The target is a lipocalin-like domain-containing protein from Dyadobacter.

Target sequence: MKNKTKSFMIILSLLLTAGRCDPPEGWDAGGPIEMYLHGMWKLIKVVTPTDTLIGSQIGYNEILNNTYKDGIGYDSTFRNDTVFAVHIRLKNPLPVSKTKDMTILMYYRGGLQRFHKIIRTNYITTLETSDYLKEVGTDADSVKYIYGRF

Starting minibinder sequence: MEERFDPDDGVVEVYDPDQGRYLKIPIDLDALAQEAKDEEEFERLREFIEEQARELLKRLLRRR

All structures and outcomes here are computed rather than measured, with the effect of each substitution inferred from a model's assessment of the predicted interface.

## Round 1: position 27

The binder changes from I to Y at position 27, in its second strand, where isoleucine rests against target V83. The substitution is predicted to impair binding, so the starting design remains the incumbent, the best so far. The model cannot place the variant with confidence; a large aromatic ring may fit poorly where a compact, branched side chain sat.

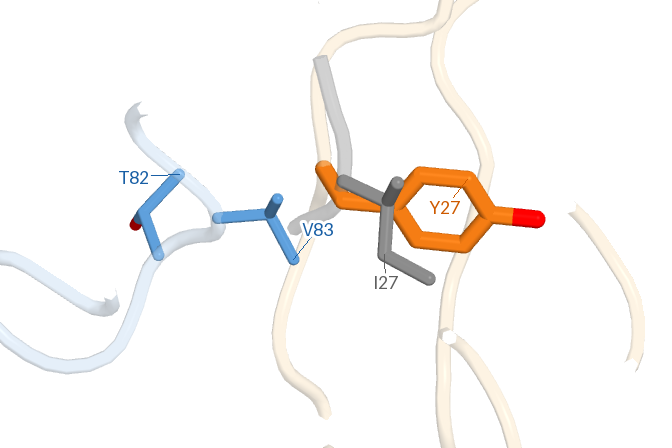
I to Y at position 27 near target T82 and V83, with the old side chain gray, the new one orange and target residues blue. Each close-up shows one of several predicted models, with close polar atoms joined by dashes; the text follows the consensus of the predictions, so the two can differ.

## Round 2: position 56

L to M at position 56 alters a second-helix leucine that touches target M40, I63, F78 and F150. The change is predicted to be tolerated, without displacing the incumbent. Methionine keeps all of these but F150, while binder A53 reaches target F78 and binder Q52 loses its hydrogen bond to target S76. This hydrophobic patch seems to accept either nonpolar side chain.

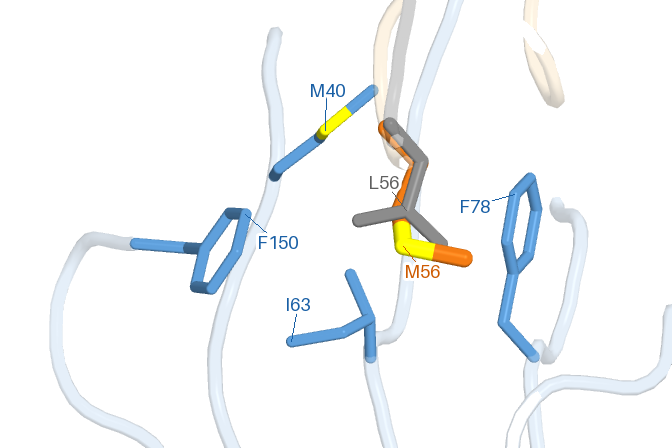
L to M at position 56, with target M40, I63, F78 and F150.

## Round 3: position 41

E to D at position 41 shortens a second-helix side chain that forms a salt bridge with target R109. The predicted effect is negative, and the incumbent stays. No reliable pose emerges, but since the charge is unchanged, the loss of reach is a plausible cause.

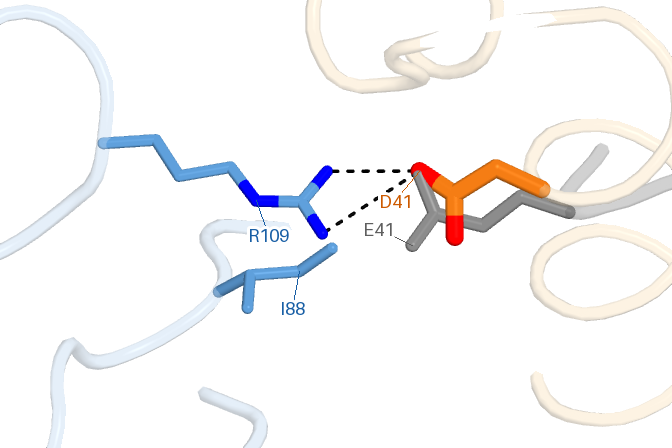
E to D at position 41, with target I88 and R109.

## Round 4: positions 41, 49 and 55

The second helix takes E to D at position 41, I to V at position 49 and E to A at position 55. The original residues meet target R109, the V83 and V86 pair, and M40, respectively. The combination is predicted to be severely damaging and is discarded. Its placement is uncertain. The penalty exceeds that of D41 alone, suggesting that trimming one or both of the other side chains adds a cost here.

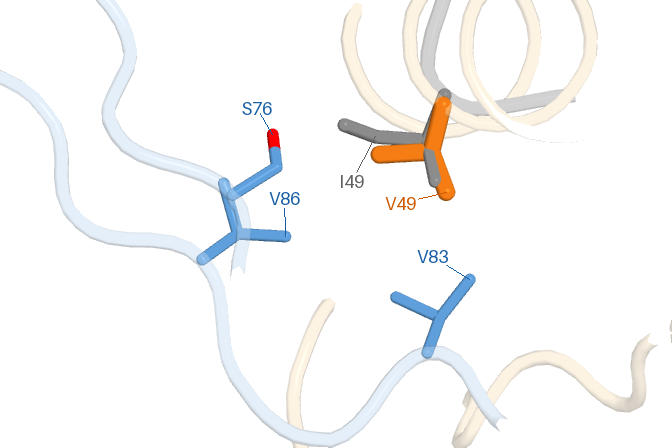
I to V at position 49, overlaid on the earlier design's pose, with target S76, V83 and V86.

## Round 5: positions 51 and 59

E to Q at position 51 accompanies R to V at position 59, both in the second helix. The glutamate only grazes target K69, whereas the arginine lies against target M40 and F150. By the model, the variant is less likely to bind, and it is dropped. There is no dependable pose to inspect; valine's short reach or the loss of a negative charge near lysine could be responsible.

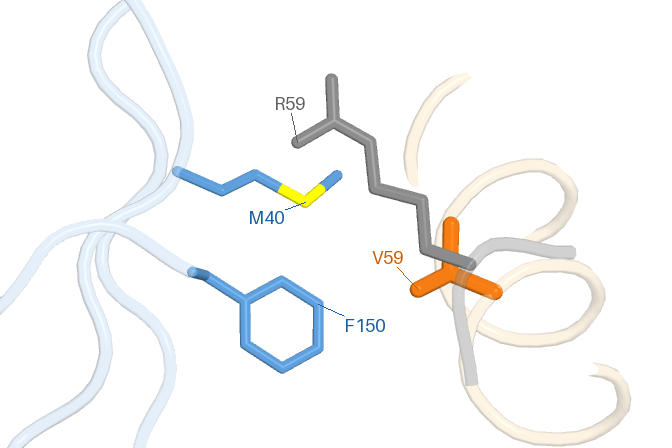
R to V at position 59, with target M40 and F150.

## Round 6: position 36

A to Y at position 36 enlarges a residue in the loop between the binder's helices, where alanine just brushes target R109. This is predicted to impair binding greatly, and alanine stays. The model finds no convincing arrangement, perhaps because the ring crowds the region where binder E35 and E41 engage that arginine.

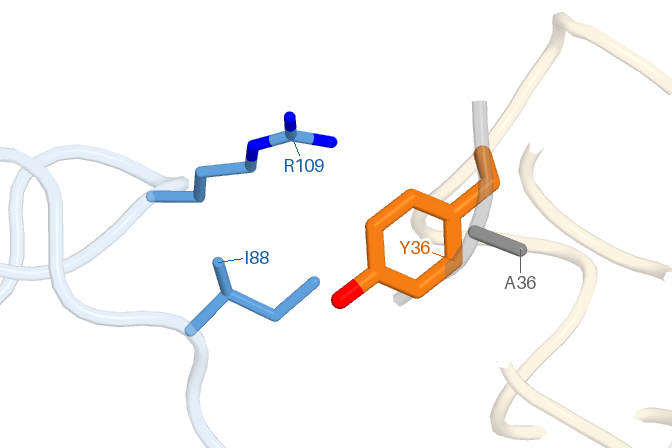
A to Y at position 36, with target I88 and R109.

## Round 7: positions 27 and 35

I to T at position 27 is paired with E to R at position 35. The strand isoleucine touches target V83. The glutamate, in the first helix, lies along target V86, H87 and I88, hydrogen bonding to the I88 backbone and, through its own backbone, to target R109. The predicted effect is strongly negative, and neither change is kept. The pose is unresolved. Threonine offers less nonpolar surface, and arginine brings positive charge near R109, so either may contribute.

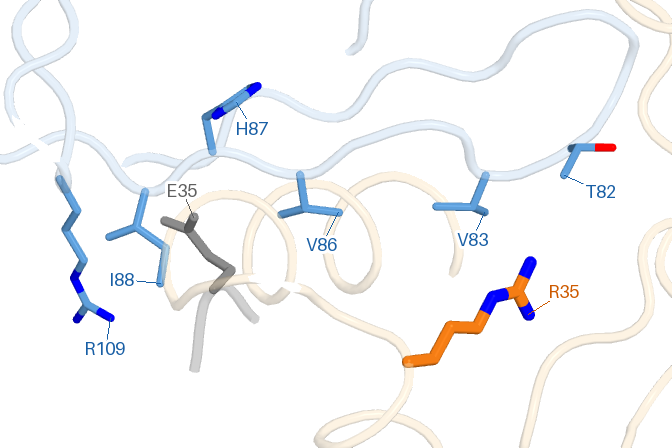
E to R at position 35, overlaid on the earlier design's pose, with target T82, V83, V86, H87, I88 and R109.

## Round 8: position 26

P to N at position 26 replaces a second-strand proline that touches target T82 and shares a backbone hydrogen bond with target V83. The substitution is predicted to improve binding greatly, and the variant becomes the incumbent. Asparagine keeps the V83 bond and adds bonds to the backbone of target D81 from both its backbone and its side chain. Proline has no amide hydrogen to donate, so replacing it probably lets the strand pairing extend.

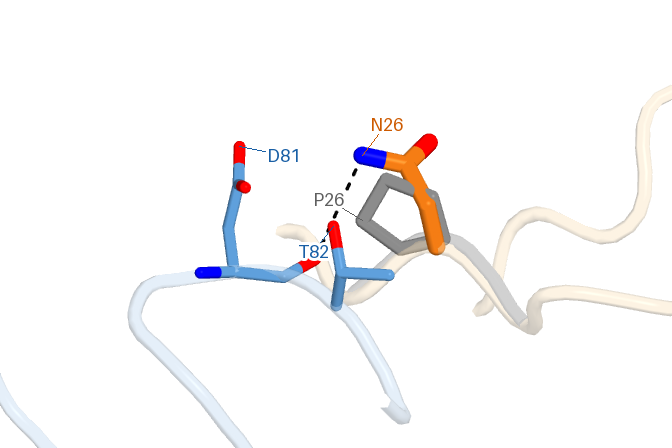
P to N at position 26, with target D81 and T82.

## Round 9: position 26

N to K at position 26 exchanges the asparagine now bonded to target D81 and V83. The predicted effect is neutral, and asparagine is retained. Lysine loses the side-chain hydrogen bond but preserves both backbone pairings, supporting the view that the previous gain comes mainly from the main chain.

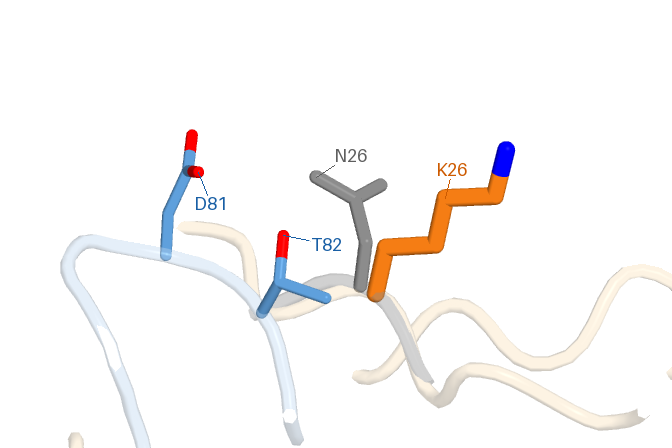
N to K at position 26, with target D81 and T82.

## Round 10: position 41

E to I at position 41 puts a nonpolar residue in place of the salt-bridge partner of target R109. The model makes this variant far less likely to bind, and the incumbent stands. Isoleucine scarcely reaches R109. Farther along the helix, contacts with target S76, M40 and I63 are lost, although binder R63 gains a hydrogen bond to the backbone of target F150. The salt bridge may therefore help seat the whole helix.

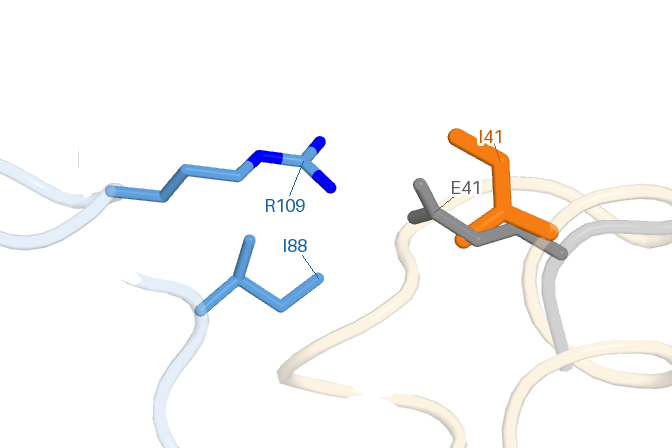
E to I at position 41, with target I88 and R109.

## Round 11: positions 31 and 41

A to W at position 31 comes with E to R at position 41. The first-helix alanine lightly touches target F84, and the glutamate pairs with target R109. Together they are predicted to be highly damaging and are set aside. Tryptophan reaches target A85 and V86, but binder R41 finds no lasting partner, and binder E35 loses its hold on target V86, H87 and I88. Repulsion from R109 is a likely factor, though the bulky tryptophan could also displace the first helix.

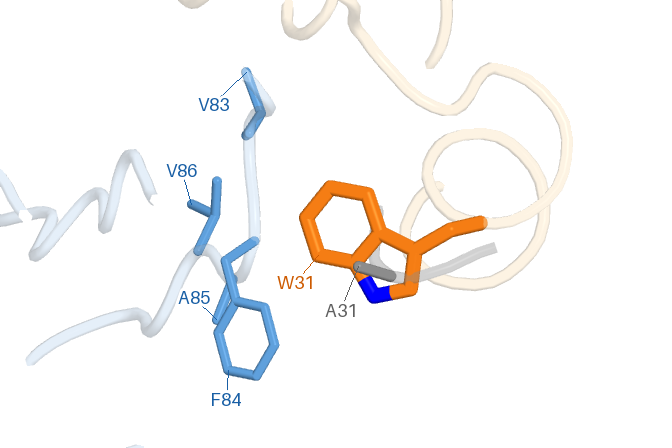
A to W at position 31, with target V83, F84, A85 and V86.

## Round 12: positions 37 and 63

The substitutions are K to M at position 37, in the loop, and R to M at position 63, near the end of the second helix. In the incumbent, the lysine skims target R109 and the arginine leans on target F150. The pair is predicted to be tolerated but is not adopted. The methionines lie against those same partners, while binder Q52 loses its bond to target S76 and binder E55 leaves target M40. Neither positive charge appears essential.

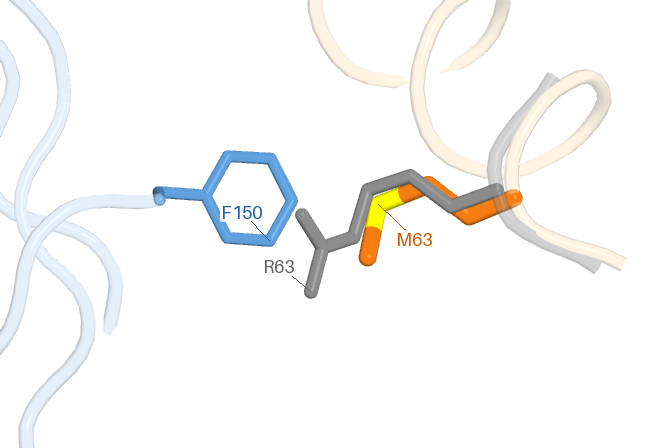
R to M at position 63, with target F150.

## Round 13: positions 49, 61 and 63

The second helix receives I to V at position 49, L to I at position 61 and R to N at position 63. Beforehand, I49 touches target V83 and V86, L61 has no consistent partner, and R63 touches target F150. The set is predicted to be advantageous and gives the new incumbent. Valine keeps only V83, the other two make no steady contact, and binder F48 gains target Y68. These contacts do not clearly explain the gain, and no single substitution can be credited.

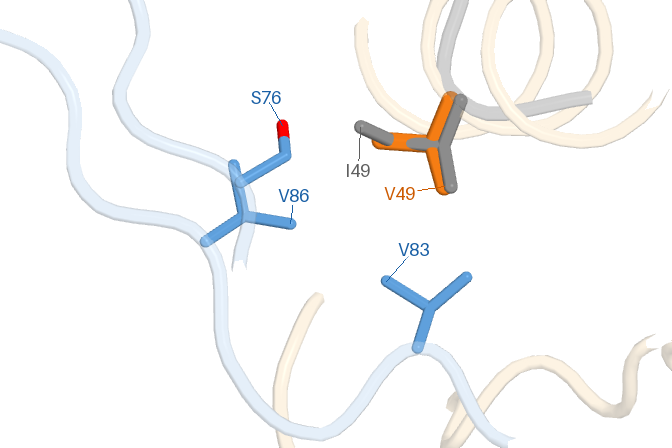
I to V at position 49, with target S76, V83 and V86.

## Round 14: positions 25 and 52

I to Y at position 25 is combined with Q to Y at position 52. The strand isoleucine meets target F78 and T82; the second-helix glutamine hydrogen bonds to target N65 and S76. Binding is predicted to be sharply impaired, leaving the incumbent in place. Binder Y25 adds target D81 to its contacts, but Y52 rests on target N65 and T67 without hydrogen bonds, and binder F48 loses target Y68. Lost polar pairing or the bulk of either ring may be the cause.

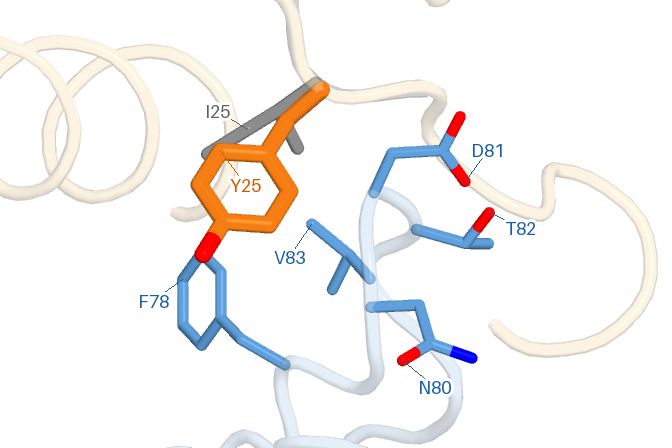
I to Y at position 25, with target F78, N80, D81, T82 and V83.

## Round 15: positions 45 and 51

L to K at position 45 and E to D at position 51 both fall in the second helix. The leucine sits against target Y74 and V86, and the glutamate now forms a salt bridge with target K69. The predicted effect is large and negative, so both are rejected. The variant has no trustworthy pose. Placing lysine's charge on a hydrophobic surface is probably costly, and aspartate may fall short of K69.

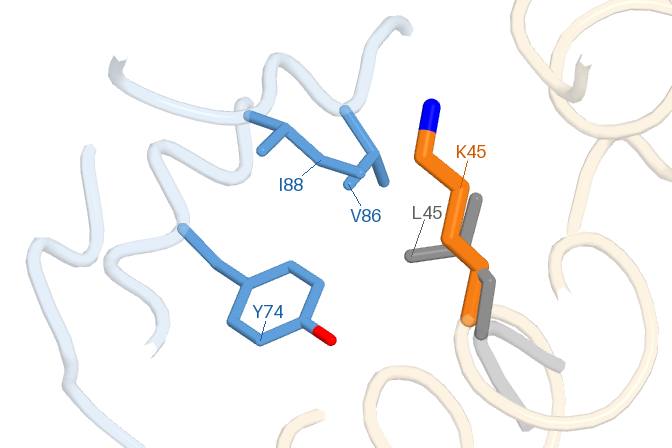
L to K at position 45, with target Y74, V86 and I88.

## Round 16: positions 35 and 36

E to D at position 35 and A to M at position 36 lie where the first helix enters the loop. The glutamate spans target V86, H87 and I88 and bonds through its backbone to target R109, which the alanine grazes. The variant is less likely to bind, by the model, and is not kept. Aspartate holds only R109, while methionine meets I88 and binder L32 meets V86. The new packing apparently fails to replace glutamate's contacts, including its hydrogen bond to the I88 backbone.

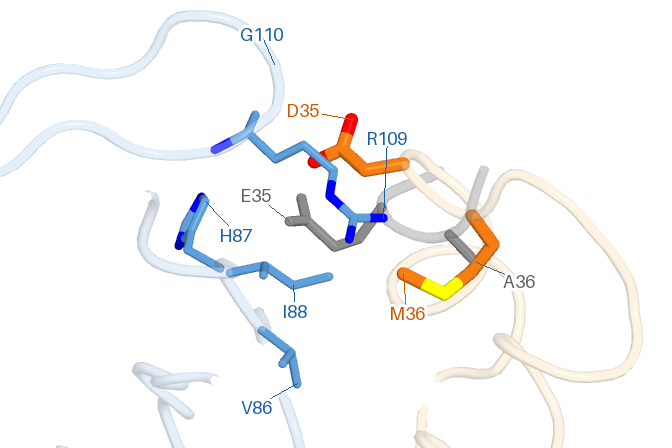
E to D at position 35 and A to M at position 36, with target V86, H87, I88, R109 and G110.

## Round 17: positions 25 and 35

I to D at position 25 joins E to K at position 35. The isoleucine contacts target F78 and T82, and the glutamate engages target V86 through I88 and R109. The pair is predicted to be very damaging, and the incumbent holds. With no confident placement, chemistry suggests two liabilities: an acid beside the nonpolar F78, and a lysine side chain that cannot accept a hydrogen bond from the I88 backbone.

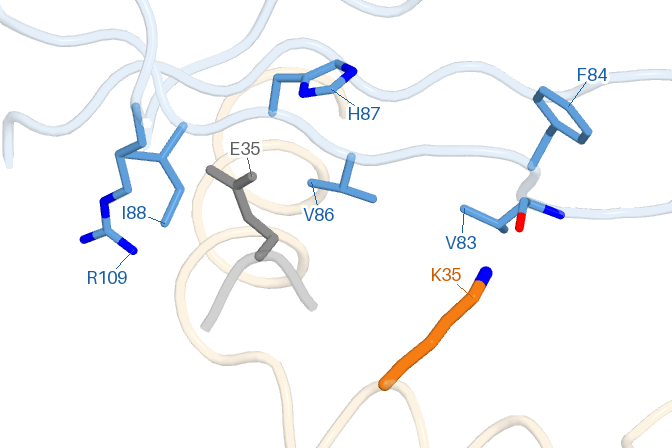
E to K at position 35, overlaid on the earlier design's pose, with target V83, F84, V86, H87, I88 and R109.

## Round 18: positions 28 and 31

D to P at position 28 is made with A to V at position 31. The strand aspartate shares a backbone hydrogen bond with target V83, and the first-helix alanine hardly reaches target F84. The pair is predicted to improve binding and is carried forward. Proline gives up the hydrogen bond but nestles against target T82 and V83, while valine covers target F84 and A85. Added nonpolar contact plausibly outweighs the lost bond, although the two contributions cannot be separated.

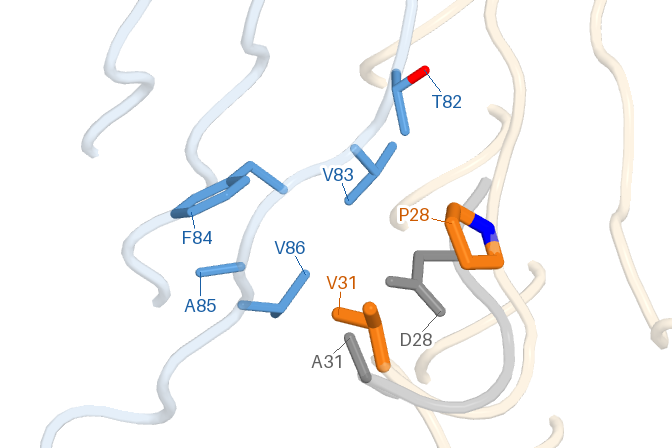
D to P at position 28 and A to V at position 31, with target T82, V83, F84, A85 and V86.

## The resulting design

The incumbent after round 18 is the best overall, and by the model it is far more likely to bind than the starting design. It carries N26, P28, V31, V49, I61 and N63.

Final sequence: MEERFDPDDGVVEVYDPDQGRYLKINIPLDVLAQEAKDEEEFERLREFVEEQARELLKRLIRNR

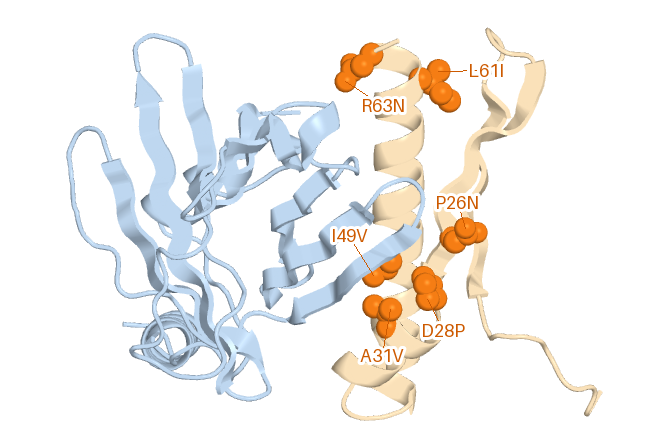
The final complex, with the target pale blue, the binder pale orange and side chains that differ from the start as orange spheres.

## What the target asks of a binder

The predictions favor a binder strand that pairs with the backbone of target D81 and V83. Binder position 26 appears to need a free backbone NH more than a particular side chain, since asparagine and lysine serve alike. Around it, moderately sized nonpolar residues are favored: isoleucine at 25 and 27, and P28 together with V31, covering target F78 and T82 through A85. Proline's value thus seems to depend on its exact place in the strand.

Near target I88 and R109, the predictions favor glutamate at binder positions 35 and 41. The evidence is clearest at 41, where both charge and length seem to matter; position 35 changes only alongside other substitutions.

Along the second helix, the favored design sets hydrophobic L45, F48 and V49 against the surface around target Y74, V83 and V86. Binder E51 pairs with target K69, and binder Q52 hydrogen bonds to target N65 and S76. Leucine or methionine at 56 suits the patch at target M40, I63 and F78, with binder R59 and L60 covering target F150. Binder positions 37 and 63 appear more permissive.

The predictions argue against shortening, neutralizing or reversing the charge of binder E41, and against tyrosine at 27 or 36. From combined substitutions only, they also disfavor a shorter or positive residue at 35, a charge at 25 or 45, and tyrosines at 25 and 52 together.